Changing a minibinder against protein deglycase

The starting design is a 94-residue minibinder that lays a strand alongside a strand of its target, protein deglycase, and rests a helix against a neighboring target helix.

Target sequence: MAAKRALVILAKGAEEIETVVPTDLLRRAGITVTVAGLTCKGPVTCSRDVVICPDCSLEDAAKQGPYDVIVLPGGNLGAQNLAEVPQLC

Starting binder: SFEEILKNYPVLGLNGSPFDPSEEELRRKLSGGTVILFRKGVEFSIEERITFQLTGLISFAFKSPESREEAREIFRRLYEEHPEAVREFLRYFR

Folding the sequences together gives this model.
């Protein structure tokens, strides 16, 4: 019974609650969660100006793939940026 | 490409059933909240599915009074159908 692996993709303008709450709850459930910044590993400003530091960039997270689950936090800018997300596996 | 991602990671619906959305539908769902994509071919236990479903449901509940009421109804149905899995999820708040 191996723990599932989840990837949370964080883009500028994302909803903070939709990023942090899934990360917290899934980690409590024993799921391995990686928070990856869409463009880089630096701080990401979310929709209400909370700044979140991802665990790594999406490029780096992809090298550790594949993942069992991908979580896409909502947000208009995040949704637009995710439309150009490169191959994840 | 985006279509390639969608082939391998169908989206979890609010009723817990995965589906393969178009890019336009995925964008629309992202405007309404968190989207959870499941990798095809991966087996998930009922406890895991309930955990992901309830996690997404929480995000949905914050969108409006109407979505909060819908989320409450979905939660109640899930509890009736899978009480042990829902109880396990609730233990994560300890």
């Amino acid at each position: 019974m191996a723990a599932k692996r989840a990837l949370v993709i964080l883009a500028k303008g994302a909803e903070e609650i939709e990023t942090v709450v899934p990360t917290d709850l899934l980690r409590r459930a024993g799921i391995t969660v990686t928070v990856a910044g869409l463009t880089c590993k630096g701080p990401v400003t979310c929709s209400r100006d909370v700044v979140i530091c991802p665990d790594c960039s999406l490029e780096d997270a992809a090298k550790q793939g594949p993942y069992d689950v991908i979580v896409l936090p909502g947000g208009n800018l995040g949704a637009q940026n995710l439309a150009e997300v490169p191959q994840l596996c | 490409s985006f279509e390639e991602i969608l082939k391998n990671y169908p989206v979890l619906g609010l009723n817990g059933s995965p589906f393969d959305p178009s890019e336009e539908e995925l964008r629309r769902k992202l405007s309404g909240g968190t989207v959870i994509l499941f990798r095809k071919g991966v087996e998930f236990s009922i406890e895991e599915r309930i955990t992901f479903q309830l996690t997404g449901l929480i995000s949905f509940a914050f969108k409006s009074p109407e979505s909060r009421e819908e989320a409450r109804e979905i939660f109640r149905r899930l509890y009736e159908e899978h009480p042990e899995a829902v109880r396990e999820f609730l233990r994560y708040f300890r």

Binder V35, L37 and R39 make backbone hydrogen bonds with target L72, I70 and D68, while the binder helix carrying F52 covers the target from I17 to L26. The structures and all effects on binding are a prediction model's presumably reasonable guesses, not measurements. Every change is to the binder, and each variant is compared with the parent, the best design up to that point.

What does S31T/T34K do? Binder S31 has no steady contact, while T34 touches target P73 and hydrogen-bonds to E18 through both backbone and side chain. Predicted binding is weaker. T31 grazes the target, and K34 keeps the backbone bond and spreads over target E18, P22, V71 and P73. Lysine forms no salt bridge with E18, so its charge may be poorly accommodated among these largely nonpolar neighbors.

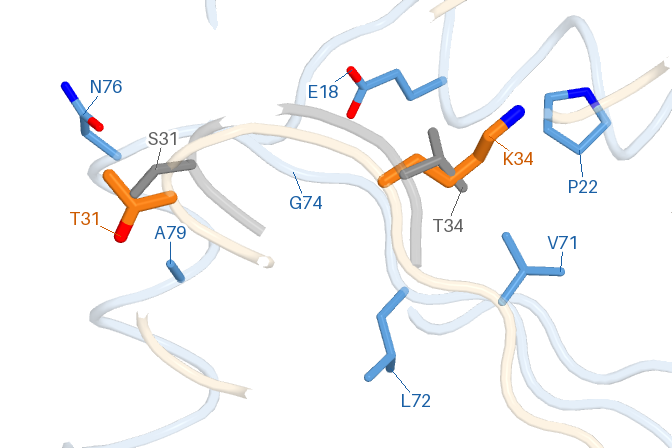
T34K and S31T near target E18, P22, V71 and N76, with old side chains gray, new ones orange and target residues blue. Throughout, dashed lines are the polar contacts of just the one model drawn; only those that persist from model to model count as bonds in the text.

How does R39P/F44P fare? Binder R39 lies against target P66 and D68, bonding to the D68 backbone, and F44 rests on target K4, D68 and V69. The variant is inferior by the score. P39 only touches D68, P44 has no steady contact, and binder V42 and E43 lose hold of target K4. Proline has no backbone NH to donate, which probably frays the strand pairing and unsettles the following loop.

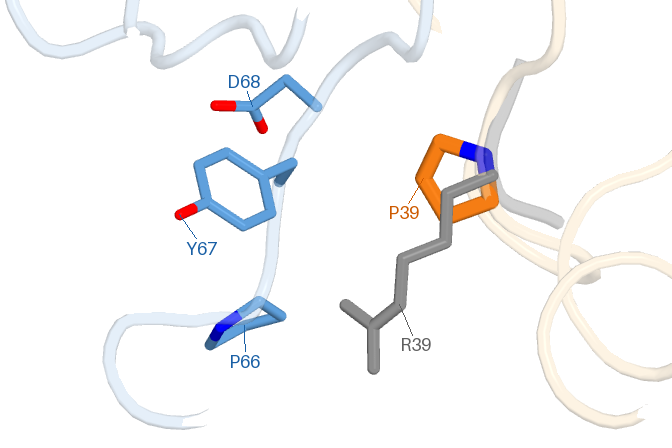
R39P beside target P66, Y67 and D68.

What comes of L37K/F44M/E48W? Binder L37 covers target I70 and L72, F44 sits on target K4, D68 and V69, and E48 forms a salt bridge with that K4. Together the changes are predicted to destabilize the complex. K37 keeps its backbone bond but no longer covers I70, M44 reaches only D68, and W48 touches target K4 and I31 with no charge to pair. Any of these losses could be responsible.

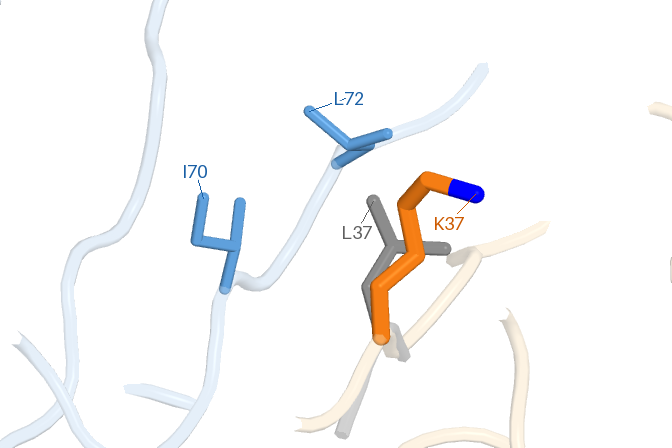
L37K with target I70 and L72.

What about I5F/T34Y/I36Y? Binder I5 has no steady contact, T34 bonds to target E18, and I36 skims target V69 and I70. The score is about the same, and the parent stays. F5 reaches target L7, I9, L58 and I70, Y34 covers target E18, P22, V71 and P73, and Y36 meets target V69 and V71. The added packing may be offset elsewhere, as binder F44 leaves target V69 and binder F62 leaves target I17.

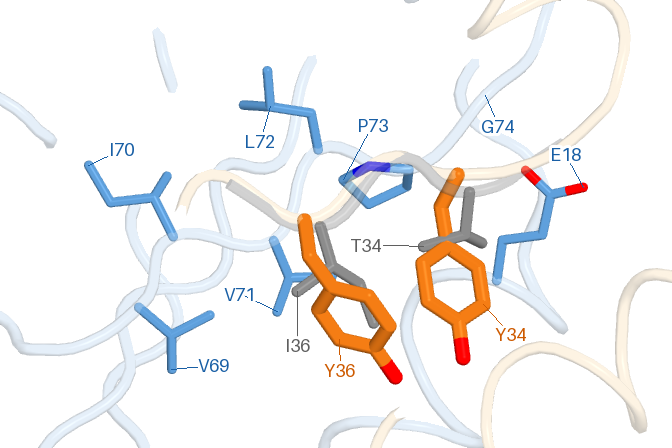
T34Y and I36Y among target E18, V69, V71 and P73.

How does F2W/K63M compare? Binder F2 brushes target L82 and A83, and K63 forms a salt bridge with target E18. Predicted binding is essentially unchanged, so neither change is kept. W2 settles on target L72 and L82 and bonds to the L82 backbone, while M63 has no steady contact. A gain and a loss may cancel, or neither may matter much.

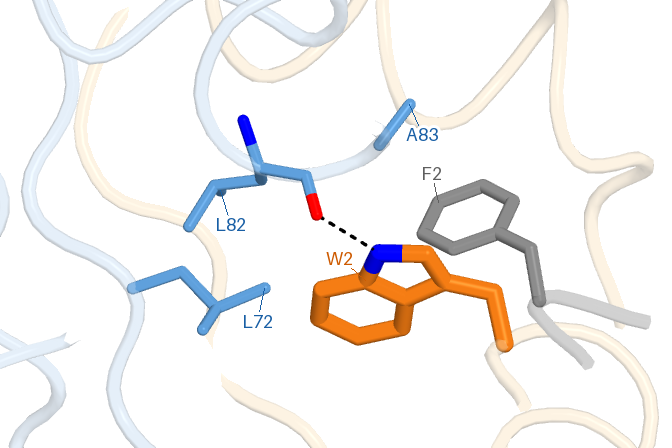
F2W near target L72, L82 and A83.

What happens with S31I/E48R? Binder S31 is free of steady contacts, and E48 pairs with target K4. This variant is inferior by the score. I31 only grazes the target, while R48 leaves K4 to touch target I31 and bond to the backbone of target A29. Replacing an acid with a base beside a lysine is the likelier cost.

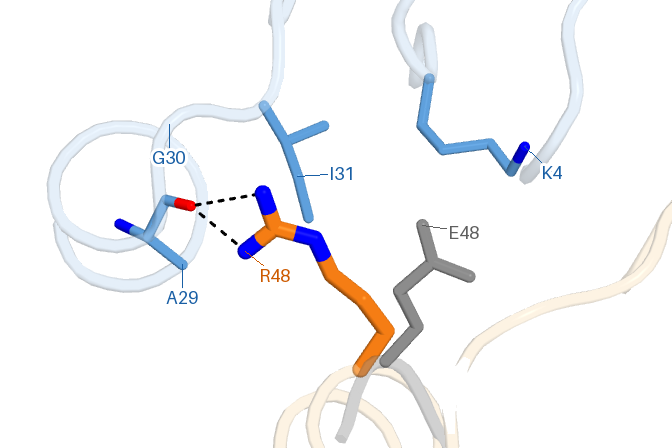
E48R with target K4, A29 and I31.

What is the effect of L30V/F93L? Binder L30 rests on target L72, and F93 on target L25. The score hardly moves, and the parent is retained. V30 and L93 keep the same partners, suggesting that smaller hydrophobic side chains suffice at both sites.

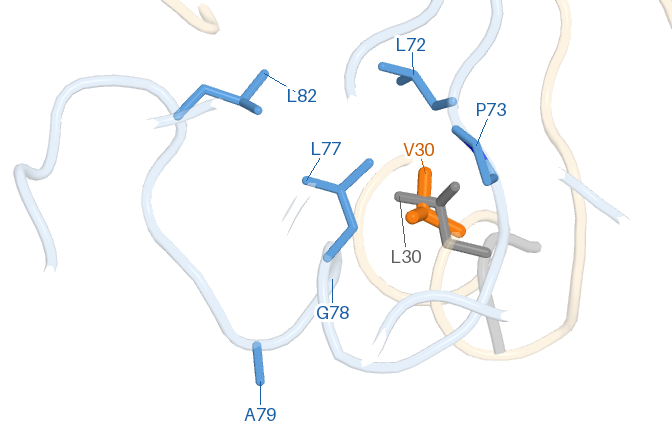
L30V near target L72, G78 and L82.

Where does E43V/E48R lead? Both binder glutamates engage target K4, E43 through a backbone hydrogen bond and E48 through its salt bridge. Predicted binding weakens. V43 scarcely reaches K4, and R48 again turns to target A29 and I31. New salt bridges from binder R39 to target D68 and binder K63 to target E15 do not make up the difference. Every replacement of E48 accompanies a decline, which points to the K4 pairing, although none is tested alone.

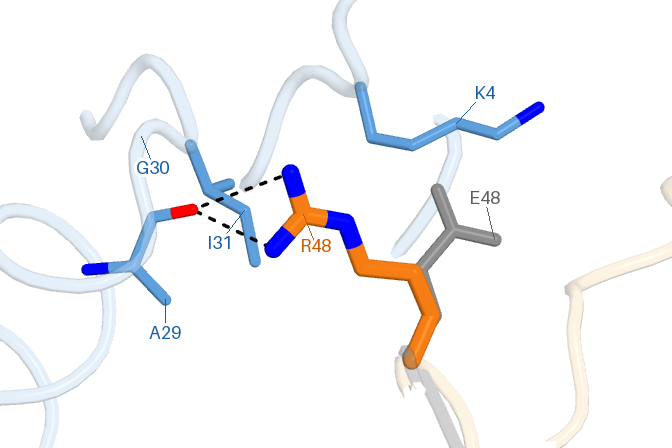
E48R beside target K4, A29, G30 and I31.

What does L30V/S59V/F93L give? Binder L30 touches target L72, S59 touches target E18, and F93 touches target L25. The variant is superior by the score and becomes the parent. V59 extends from E18 onto target V21 and P22, V30 adds target A79, and L93 makes only light contact. Since L30V/F93L alone is neutral, S59V appears to supply the gain, probably by placing a small hydrophobic group against a nonpolar part of the target helix.

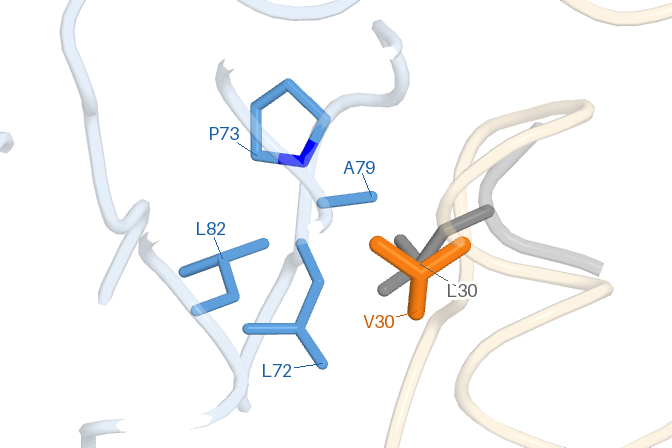
L30V with target L72, P73, A79 and L82.

How does R39P/T55I turn out? Binder R39 bonds to the backbone of target D68, and T55 lies on target P22 and L25. The pair is predicted to destabilize the complex. I55 adds target L26, but P39 forfeits the backbone bond, and binder V42 and E43 again come away from target K4. The recurring pattern makes proline the likelier cause.

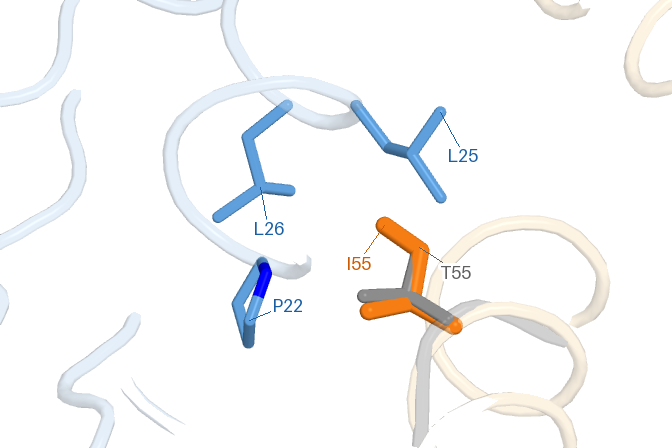
T55I against target P22, L25 and L26.

What follows from G56H/I74H? Neither binder G56 nor I74, both in helices, has a steady contact with the target. Predicted binding is stronger, and both changes are carried forward. The histidines make no steady contact either, though binder V30 shifts from target A79 to L77. The contacts do not explain the gain, which may arise within the binder's own fold.

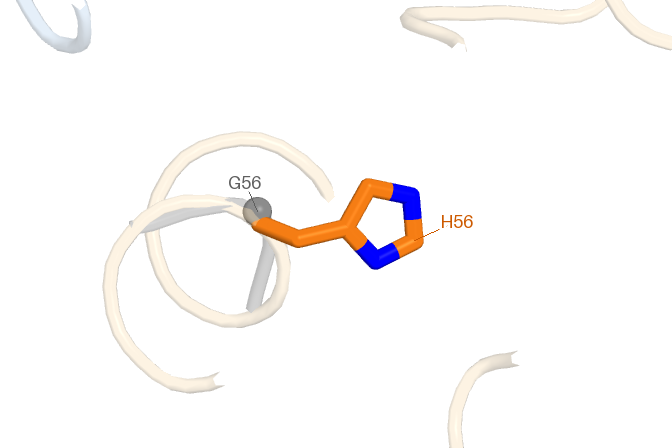
G56H, with no target residue close enough to be drawn.

What does S31R/L54G bring? Binder S31 now skims target G75, and L54 has no steady target contact. The variant is far inferior by the score. The model finds no reliable placement for the binder, so new contacts cannot be read. Glycine in mid-helix removes a hydrophobic side chain and loosens the backbone, so L54G may undermine the helix facing the target.

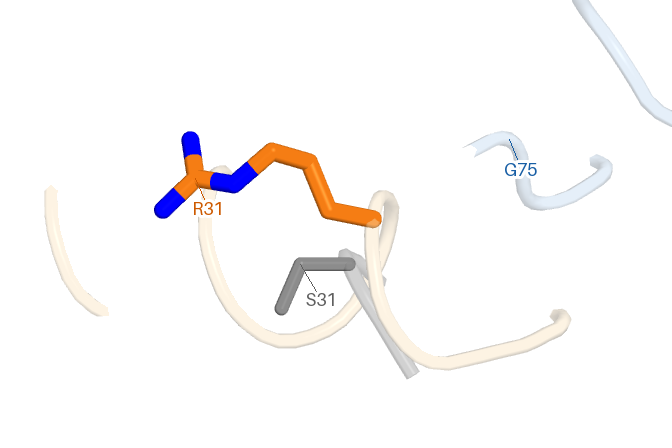
S31R near target G75.

How does F44P/V59L perform? Binder F44 covers target K4, D68 and V69, while V59 covers target E18, V21 and P22. Predicted binding is weaker. L59 keeps the same partners, but P44 only brushes K4, and binder E43 loses its bond there. Removing the aromatic ring plausibly hurts, though a cost from the larger leucine cannot be excluded.

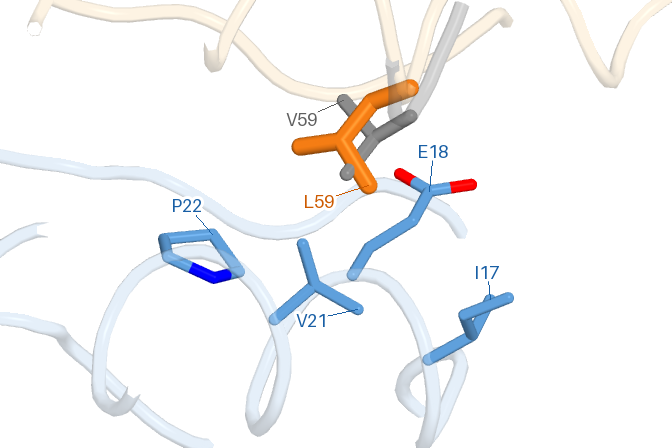
V59L among target I17, E18, V21 and P22.

What is the result of R39E/V59L? Binder R39 lies along target P66 and D68, and V59 sits on target E18, V21 and P22. The changes are predicted to destabilize the complex severely. E39 retains the backbone bond but brings its negative charge close to D68, while L59 again keeps its partners. Repulsion between the acids is the most evident explanation.

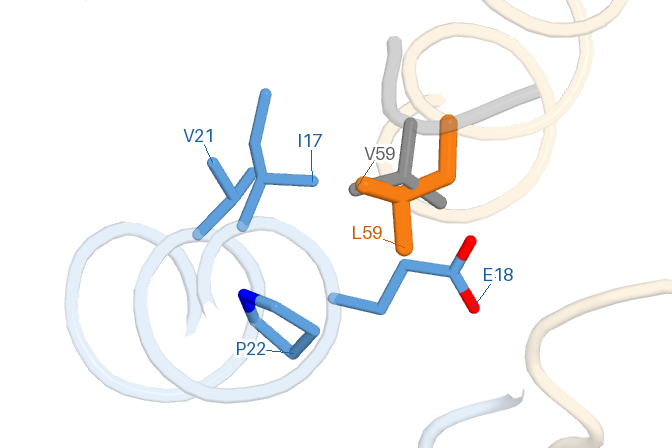
V59L facing target E18, V21 and P22.

What happens with T34V/F38M? Binder T34 touches target E18 and P73, with backbone and side-chain bonds to E18, and F38 rests on target V69. These changes are predicted to stabilize the complex, and the variant becomes the parent. V34 keeps its packing and backbone bond with E18, while M38 merely grazes target D68. The threonine hydroxyl thus seems dispensable, but the reduced contacts do not explain the gain, and neither change can be credited alone.

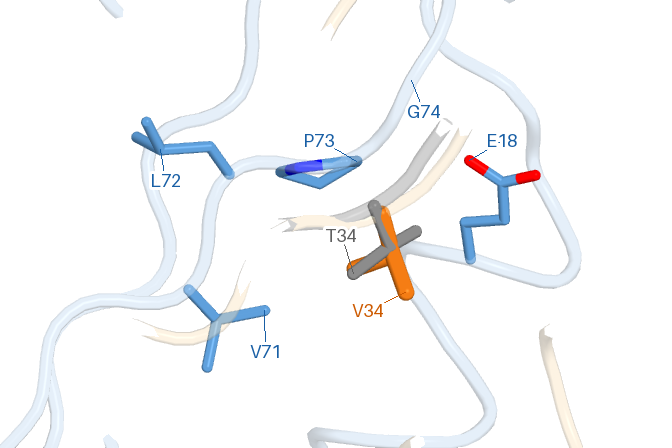
T34V beside target E18, V71 and P73.

How does S31R/T55I fare? Binder S31 lightly touches target G75, and T55 meets target P22 and L25. Predicted binding stays about level, and the parent stands. R31 reaches target A79, and I55 adds target L26. Both changes appear tolerable, which strengthens the suspicion that L54G and R39P account for the earlier declines involving them.

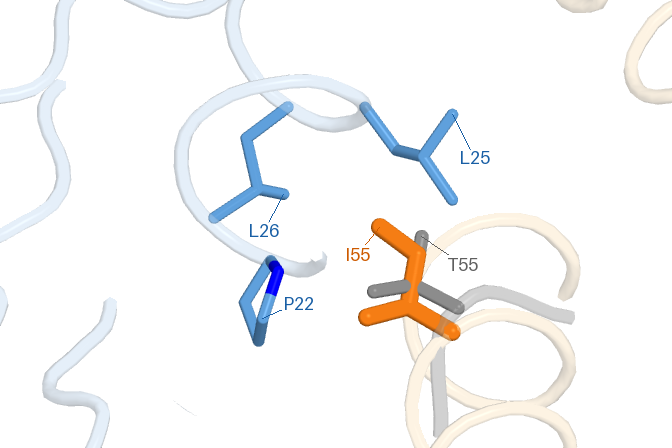
T55I with target P22, L25 and L26.

What comes of Y9I/L26E/G33W? Binder Y9 lies on target Y67 and I70 and bonds to the Y67 backbone, binder L26 grazes target L72, and G33 skims target E18, L72 and G74. Predicted binding is much weaker. I9 and E26 have no steady contact, W33 still only skims the same residues, and binder I5 and L37 slip off target I70. Losing the tyrosine's anchorage is a plausible cause, but a new charge near L72 or a bulky residue in the glycine's loop could also contribute.

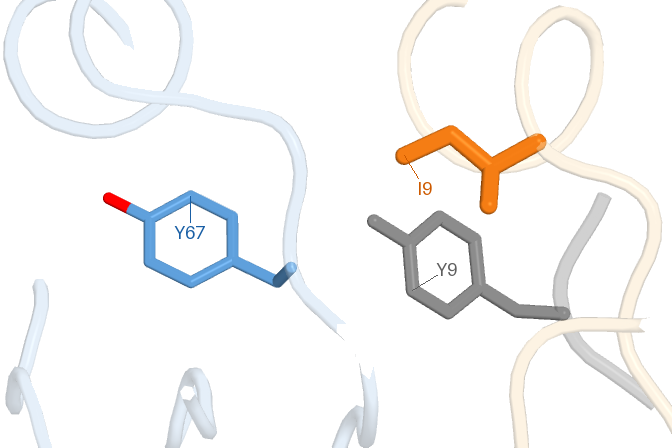
Y9I near target Y67, with the old binder laid onto the new pose.

The best design overall carries L30V/T34V/F38M/G56H/S59V/I74H/F93L. It is far superior to the start by the score, and its interface is predicted with confidence.

Final binder: SFEEILKNYPVLGLNGSPFDPSEEELRRKVSGGVVILMRKGVEFSIEERITFQLTHLIVFAFKSPESREEAREHFRRLYEEHPEAVREFLRYLR

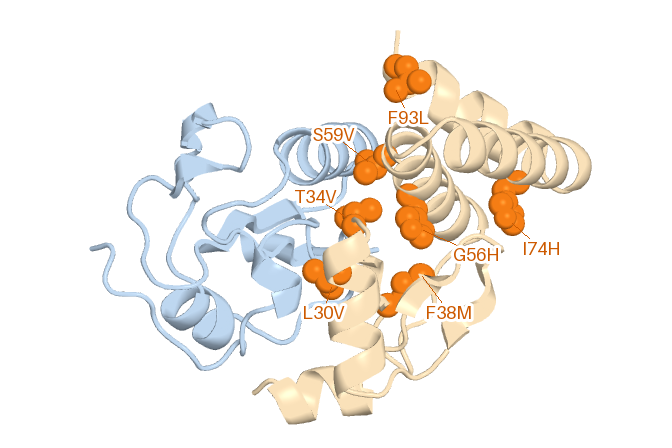
The whole final complex, with the target pale blue, the binder pale orange and side chains that differ from the start as orange spheres.

What does this target want from a binder? The predictions favor unbroken backbone pairing from binder V35, L37 and R39 to target L72, I70 and D68, with hydrophobic L37 and the hydrogen-bonding ring of Y9 covering target I70. Around target K4, they favor the backbone bond from binder E43, an aromatic residue at 44 and an acid at 48.

Along the target helix, the clearest preference is for a small hydrophobic side chain at binder 59, where valine reaches target V21 and P22. Binder F52, T55, K63 and Y92 complete this face in the model, though F52 and Y92 are never varied. Valine suits binder 30 and 34, and the histidines at 56 and 74 are favored as a pair for reasons the contacts leave open.

The predictions argue against proline at binder 39 or 44, an acid beside target D68, a base in place of binder E48, and probably glycine at binder 54. Larger side chains that simply touch more of the target bring no dependable gain in predicted binding.